# Nanobody mutations against a Haematobacter gene transfer agent protein

The target is a gene transfer agent family protein from Haematobacter.

Target sequence: MANSFLGEVKVVANGSTFTLRLDFNAMCAFEDASGGTSSFDLLARYEVGAIRATEMRLLIWAALQHHHPDTTHETAGDVLSADGAILRRLIAAAAPATPEDAKGRRKKQ

Starting nanobody (VHH), numbered sequentially along the chain: QVQLVESGGGSVQAGGSLRLSCAASGNTSAIIVMGWFRQGPGKEREGVASIVPSSDTTYYTDSVKGRFTISQDNAKNTIYLQMNSLKPEDTAMYFCAGFAMERDSSGYQNLKLYWGRGTQVTVSS

Predicted structure:
Amino acid sequence: MANSFLGEVKVVANGSTFTLRLDFNAMCAFEDASGGTSSFDLLARYEVGAIRATEMRLLIWAALQHHHPDTTHETAGDVLSADGAILRRLIAAAAPATPEDAKGRRKKQ
Amino acid sequence: QVQLVESGGGSVQAGGSLRLSCAASGNTSAIIVMGWFRQGPGKEREGVASIVPSSDTTYYTDSVKGRFTISQDNAKNTIYLQMNSLKPEDTAMYFCAGFAMERDSSGYQNLKLYWGRGTQVTVSS
């Protein structure tokens, strides 16, 4: 049950549903697991298409930690294989929506 | 909340130069990465250049290396794109973008992506 208000996306991989969130804790998890590679530098390189496959997998693993803390790097690779656009979807979910496109808030009715 | 406003677009002949500006306002201390994207006719939006303001580290897509320079003026919360040796292929709408790490109402800091409205660059042969 992804919450699109929080910038979450869902993907089905290996018959399971995964919910990803790219927040500050995910950025810290990436830095810790990478041995200190700056997550800011990673995002800047992503913007110009200069991100390596292993870095992309590790960022997806980091984005899985909030909802799926026991997820392995191999599972993050399976998520990437199931949806090669997953990182672009995560970043798009972080973008502000127009008023007509806004979703994820409950309405009174 | 971050607002981004681009300026400096226009028409120029091939070989010419233009300088784009992007002024950030609002919660600018939350910005961690800024960059320029472009979208040409019938093409997908692509990244052109990026900068990490805290370290002044810059990155470029291959097609603009040596011709374009991204820079910043932190006192003005502004980034620039100096575009030299312009080619017709550089014709596009140019967008400023910014990643910010912002605290939401639940107390979590989340990555947010902000876009400017874009400025048109047209390079004629």
């Amino acid at each position: 049950m992804a919450n699109s208000f929080l910038g979450e996306v869902k993907v089905v991989a290996n018959g399971s549903t995964f919910t990803l969130r790219l927040d500050f804790n995910a950025m810290c998890a990436f830095e810790d697991a990478s041995g200190g590679t700056s997550s800011f530098d990673l995002l800047a390189r992503y913007e110009v298409g200069a991100i390596r496959a292993t870095e992309m997998r590790l960022l997806i693993w980091a984005a899985l930690q909030h909802h799926h803390p026991d997820t392995t790097h191999e599972t993050a690779g399976d998520v990437l294989s199931a949806d090669g656009a997953i990182l672009r979807r995560l970043i798009a979910a972080a973008a502000p929506a127009t008023p007509e496109d806004a979703k994820g808030r409950r309405k009174k009715q | 909340q971050v607002q981004l406003v681009e300026s400096g677009g226009g028409s120029v002949q091939a070989g010419g130069s233009l300088r784009l500006s992007c002024a950030a306002s609002g919660n600018t201390s939350a910005i961690i990465v800024m960059g320029w994207f472009r979208q040409g006719p019938g093409k997908e939006r692509e990244g052109v250049a990026s900068i990490v303001p805290s370290s002044d580290t810059t990155y470029y897509t291959d097609s603009v290396k040596g011709r374009f320079t991204i820079s910043q003026d932190n006192a003005k919360n502004t980034i620039y794109l100096q575009m030299n040796s312009l080619k017709p292929e550089d014709t596009a709408m140019y967008f400023c973008a910014g990643f910010a790490m912002e605290r939401d109402s639940s107390g979590y800091q989340n990555l947010k992506l902000y876009w400017g409205r874009g400025t048109q660059v047209t390079v004629s042969s």

All structures and binding effects described here are computed predictions, not measurements.

## 1. S54G

The starting nanobody is the first parent. Its S54, in CDR2, only grazes target F40. With S54G, the design scores far below the parent and is dropped. No reliable binding pose emerges. So little contact is at stake that the likelier cause is glycine making the loop too flexible.

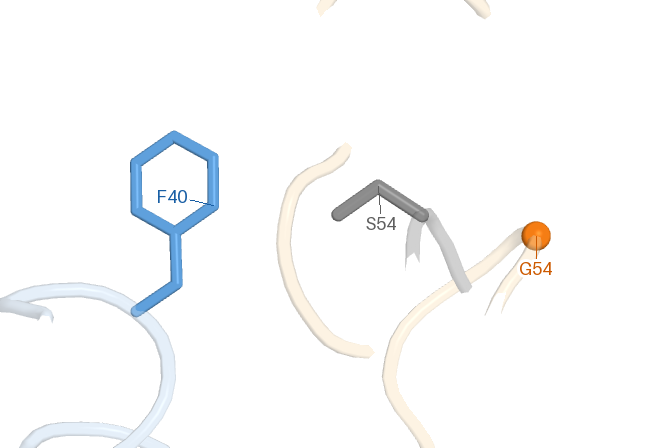
S54G laid onto the parent's pose near target F40, with the old side chain gray, the new residue orange and the target blue. Dashes in these pictures mark polar contacts in a single prediction; only those that persist from model to model count as bonds in the text.

## 2. I32V

I32V shortens a CDR1 side chain that rests against target F40. The design scores below the parent, so isoleucine stays. V32 still meets F40, but binder S50 loses its contact with target E47, and binder F99 with target L43. The smaller residue may seat the surrounding interface less well.

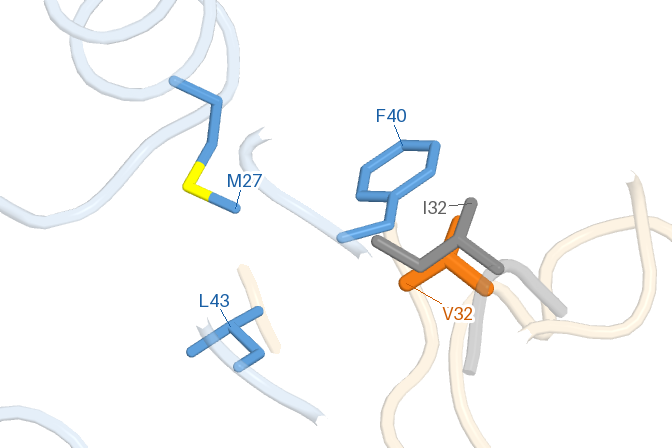
I32V beside target M27, F40 and L43.

## 3. F99Y

In CDR3, F99 lies against the target's helical residues L43, E47 and I91. F99Y scores above the parent and replaces it. Y99 keeps those contacts, although binder Y114 comes away from target P96. Tyrosine probably suits this mixed surface because its ring covers the nonpolar residues while its hydroxyl offers the glutamate a polar partner.

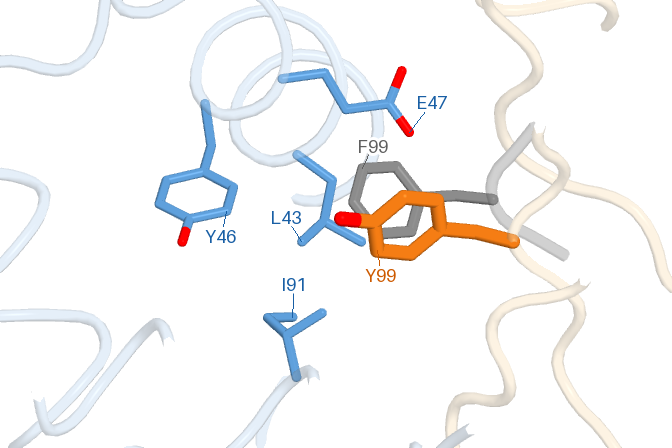
F99Y among target L43, Y46, E47 and I91.

## 4. V52Q and D104Y

V52Q alters a CDR2 contact with target F40 and D41, and D104Y a CDR3 residue that brushes target L6. The pair scores far below the parent and is discarded. No dependable pose is found. Polar glutamine may fit poorly against F40, but its effect cannot be separated from that of the bulky tyrosine.

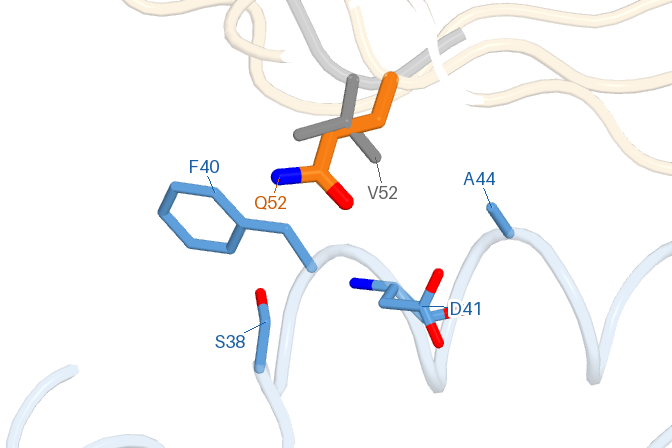
V52Q with target S38, F40, D41 and A44.

## 5. Y59D

The CDR2 residue Y59 stretches across target D41, A44 and R45. Y59D scores far below the parent, which stands. The variant has no trustworthy pose. Aspartate removes a broad ring and would place negative charge near target D41, and either could explain the drop.

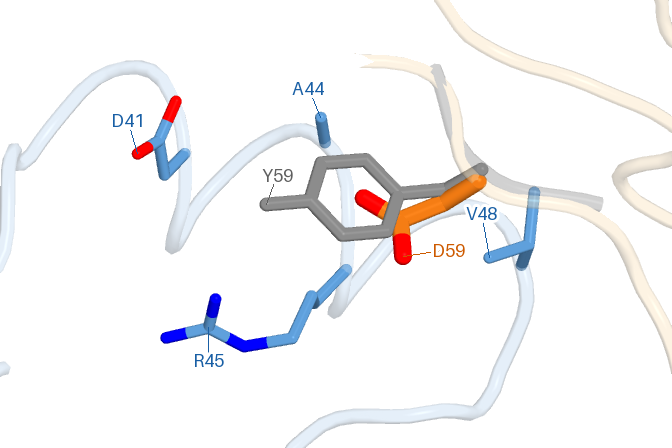
Y59D near target D41, A44, R45 and V48.

## 6. Y108S

Y108S removes a CDR3 ring that makes only light contact with target R21. The design scores about level with the parent and is not kept. S108 touches R21 just as lightly, and binder Y59 gains a hydrogen bond to target D41. The ring at 108 appears to contribute little.

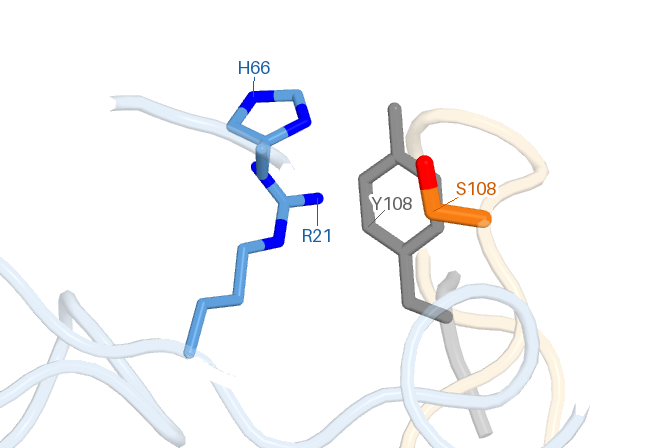
Y108S with target R21 and H66.

## 7. K112Y and L113F

K112Y and L113F make neighboring CDR3 positions aromatic. Beforehand, K112 skims target A94 and A95, and L113 skims target I91 and A95. Scoring above the parent, this design carries both mutations forward.

The pose shifts: F113 settles against I91, Y112 only grazes A94, and binder Y114 regains target P96. Fuller coverage of this nonpolar patch is a plausible reason, though neither mutation can be credited alone.

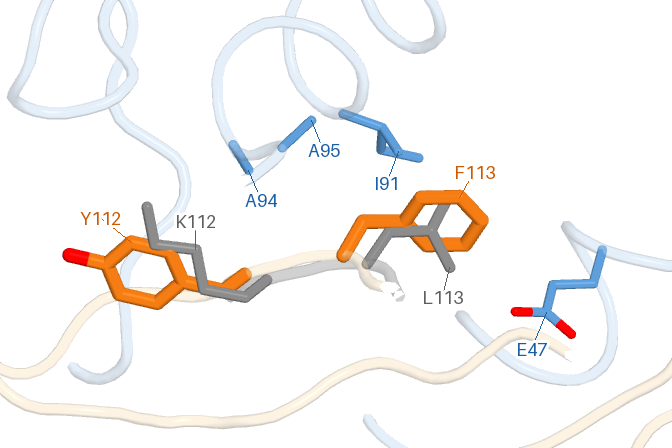
K112Y and L113F with target E47, I91, A94 and A95.

## 8. S54A and T57S

S54A and T57S change CDR2 residues that lightly touch target F40 and D41, respectively. Together they score about the same as the parent, and neither is retained.

A54 has no consistent contact, while S57 still brushes D41. In a shifted pose, binder V52 meets target D41 and binder Y99 meets target A95. However, binder Q109 loses its backbone hydrogen bond to target F24, and binder L111 and F113 leave target L22 and I91. These changes may cancel. Tolerance of alanine suggests that S54G suffers from flexibility more than from the missing hydroxyl.

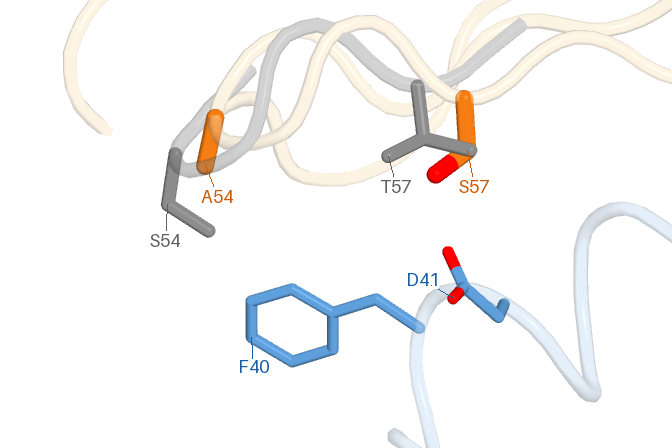
S54A and T57S near target F40 and D41.

## 9. S50D and Y112F

S50, in CDR2, sits against target A44 and hydrogen-bonds to its backbone, while Y112, in CDR3, grazes target A94. Combining S50D with Y112F gives a design that scores far below the parent and is set aside. It has no reliable pose. Charged aspartate cannot donate serine's hydrogen bond and would lie near target E47, making it the likelier culprit, although Y112F is not tested alone.

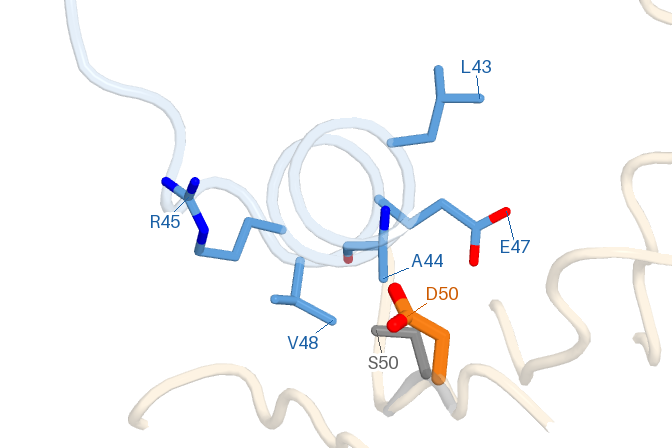
S50D laid onto the parent's pose, with target L43, A44, R45, E47 and V48.

## 10. Y108H

Y108H puts a smaller, more polar ring at the CDR3 position that brushes target R21. The design scores on a par with the parent, so tyrosine remains. The pose moves, H108 lies against target R21 and D23 and hydrogen-bonds to both, and binder Y112 closes onto target A94. These added contacts bring no clear benefit, perhaps because exposed polar groups merely exchange bonds to water for bonds to each other.

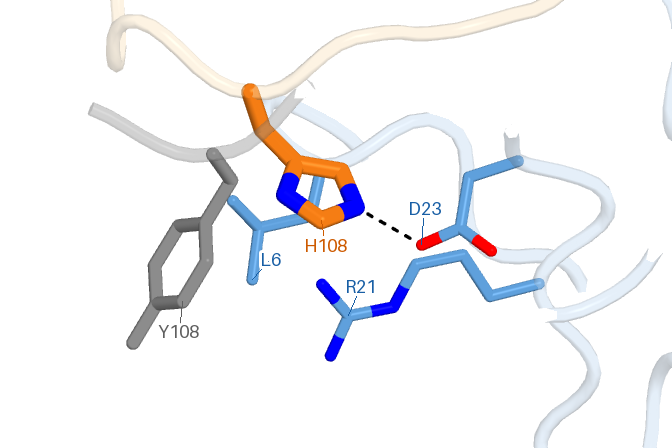
Y108H with target L6, R21 and D23.

## 11. M101N and D104V

Within CDR3, M101 rests on target D23 and F24, and D104 just reaches target L6. M101N with D104V scores below the parent and is dropped.

N101 retains only F24, and V104 meets target F5. Binder I32 and V52 gain contacts with target M27 and D41, but binder Q109 loses its backbone bond to F24. Losing that bond and methionine's nonpolar surface may outweigh the gains, though the two mutations' effects cannot be separated.

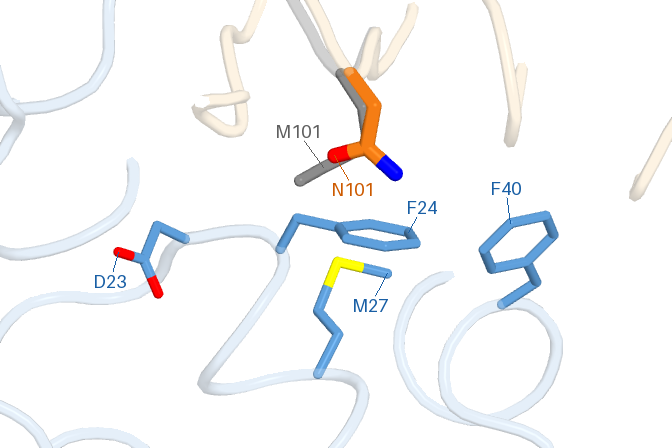
M101N among target D23, F24, M27 and F40.

## 12. Y99F

Y99F removes the hydroxyl from the CDR3 ring that contacts target L43, E47 and I91. This reversion scores far below the parent, and Y99 stays. No credible pose remains, even though the starting nanobody has one with phenylalanine. The hydroxyl may matter more in the arrangement adopted with binder Y112 and F113.

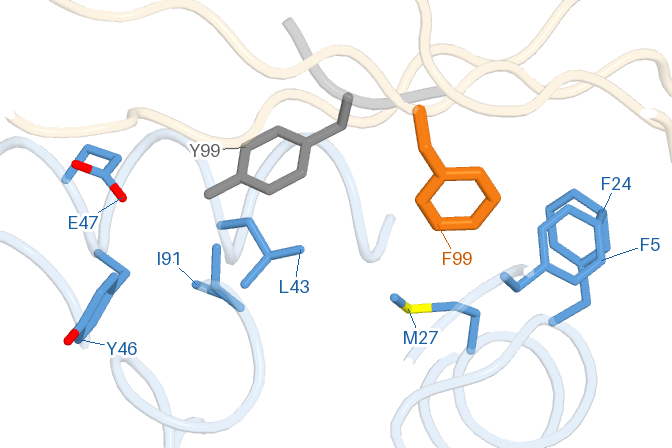
Y99F with target F5, F24, M27, L43, Y46, E47 and I91.

## 13. Y114W

At the end of CDR3, Y114 leans on target P96. With Y114W, the design scores below the parent and is not kept. W114 loses P96 and only grazes target T98. Aromatic rings often stack well on proline, but the larger indole may not fit this spot.

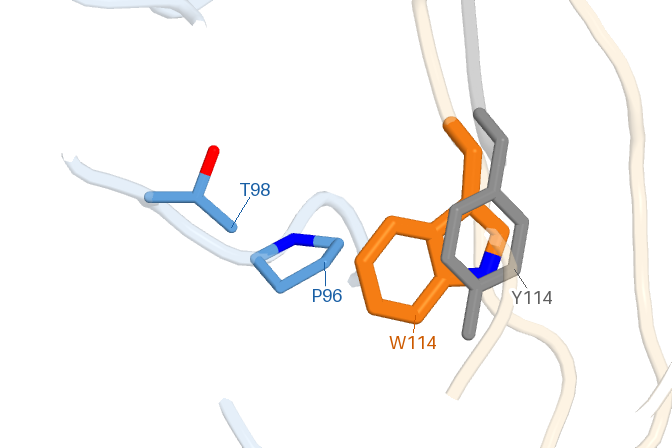
Y114W beside target P96 and T98.

## 14. I32P

I32P introduces proline where CDR1 meets target F40. The design scores above the parent and becomes the new one.

P32 keeps F40 as the pose shifts. Binder Y59 hydrogen-bonds to target D41, binder Y99 reaches target A95, and binder L111 moves from target L22 to F40. Binder V52 leaves F40, and binder Q109 loses its backbone bond to target F24. Since valine fares worse here, smaller size alone is an unlikely explanation. Proline may instead hold the loop in a favorable shape.

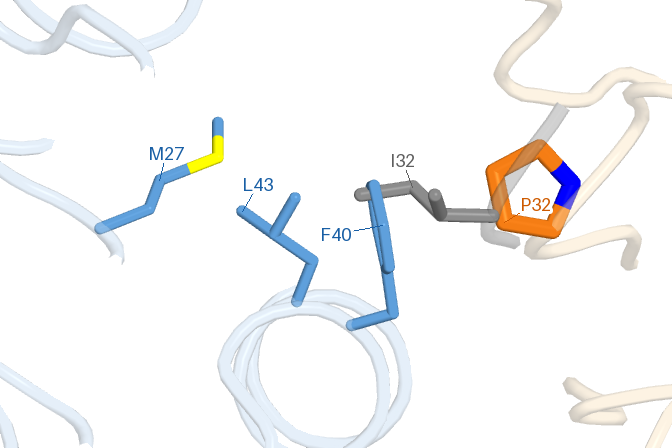
I32P with target M27, F40 and L43.

## 15. L111P

In CDR3, L111 now contacts target F40 and A95. L111P scores below the parent, so leucine is retained.

P111 meets target M27 in an altered pose. Binder M101 and N110 gain contacts with target F40 and D23, and binder Q109 recovers its backbone bond to target F24. Meanwhile, binder Y99 loses target A95, and binder F113 loses a backbone hydrogen bond to target P96. The trade suggests that contacts around A95 and P96 are worth more than those around F24.

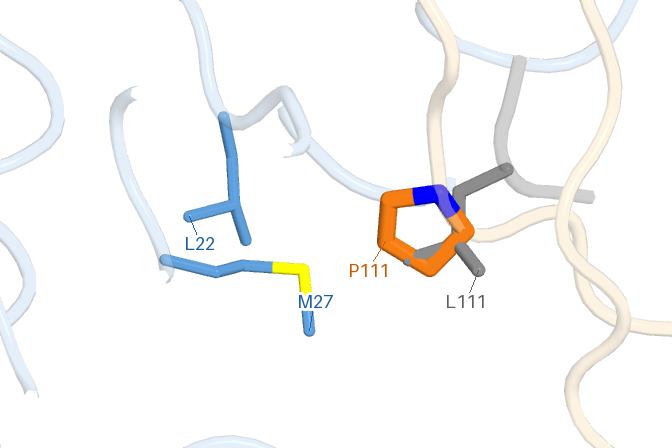
L111P, with the parent laid onto the new pose, near target L22 and M27.

## 16. Y112R and Y114L

Y112R and Y114L replace CDR3 rings that rest on target P96 and T98, respectively. The design scores far below the parent and is discarded.

R112 only skims target A95, and L114 has no lasting contact. As the pose shifts, binder Y99 and L111 both lose A95, and L111 exchanges target F40 for L43. The flat rings probably support this target loop better than their replacements, though each mutation's share is unknown.

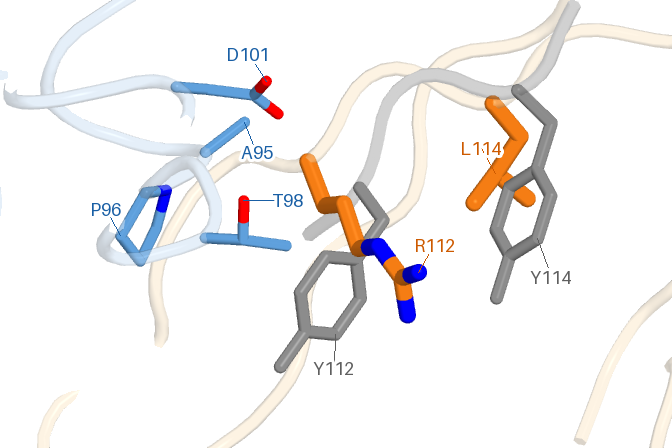
Y112R and Y114L with target A95, P96, T98 and D101.

## The final design and what the target favors

The best design is number 14, which carries I32P, F99Y, K112Y and L113F. It scores far above the starting nanobody, and its interface is predicted with confidence.

Final sequence: QVQLVESGGGSVQAGGSLRLSCAASGNTSAIPVMGWFRQGPGKEREGVASIVPSSDTTYYTDSVKGRFTISQDNAKNTIYLQMNSLKPEDTAMYFCAGYAMERDSSGYQNLYFYWGRGTQVTVSS

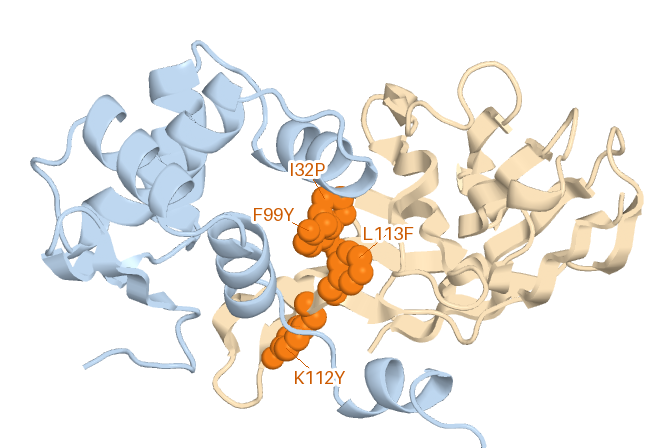
The final complex, with the target pale blue, the binder pale orange and side chains that differ from the start as orange spheres.

The predictions favor a binder that covers the target's helical surface from F40 to E47, together with I91 and the loop from A95 to T98. Target F40 takes nonpolar partners: binder P32, V33 and L111. Small, neutral binder S50 hydrogen-bonds to the backbone of target A44. Tyrosines suit binder positions 59 and 99, combining broad contact with hydrogen bonds to target D41 and E47 in the final model. Aromatic residues at binder positions 112 to 114 line the target loop, while framework F37 and W115 meet target E47 and D101.

The predictions disfavor binder glycine at 54, valine at 32, aspartate at 59, phenylalanine at 99, proline at 111 and tryptophan at 114. S50D, V52Q, M101N and removal of the rings at 112 and 114 also look unfavorable, though only on evidence from paired mutations. Binder position 108 tolerates serine or histidine, and extra contacts there bring no clear predicted gain.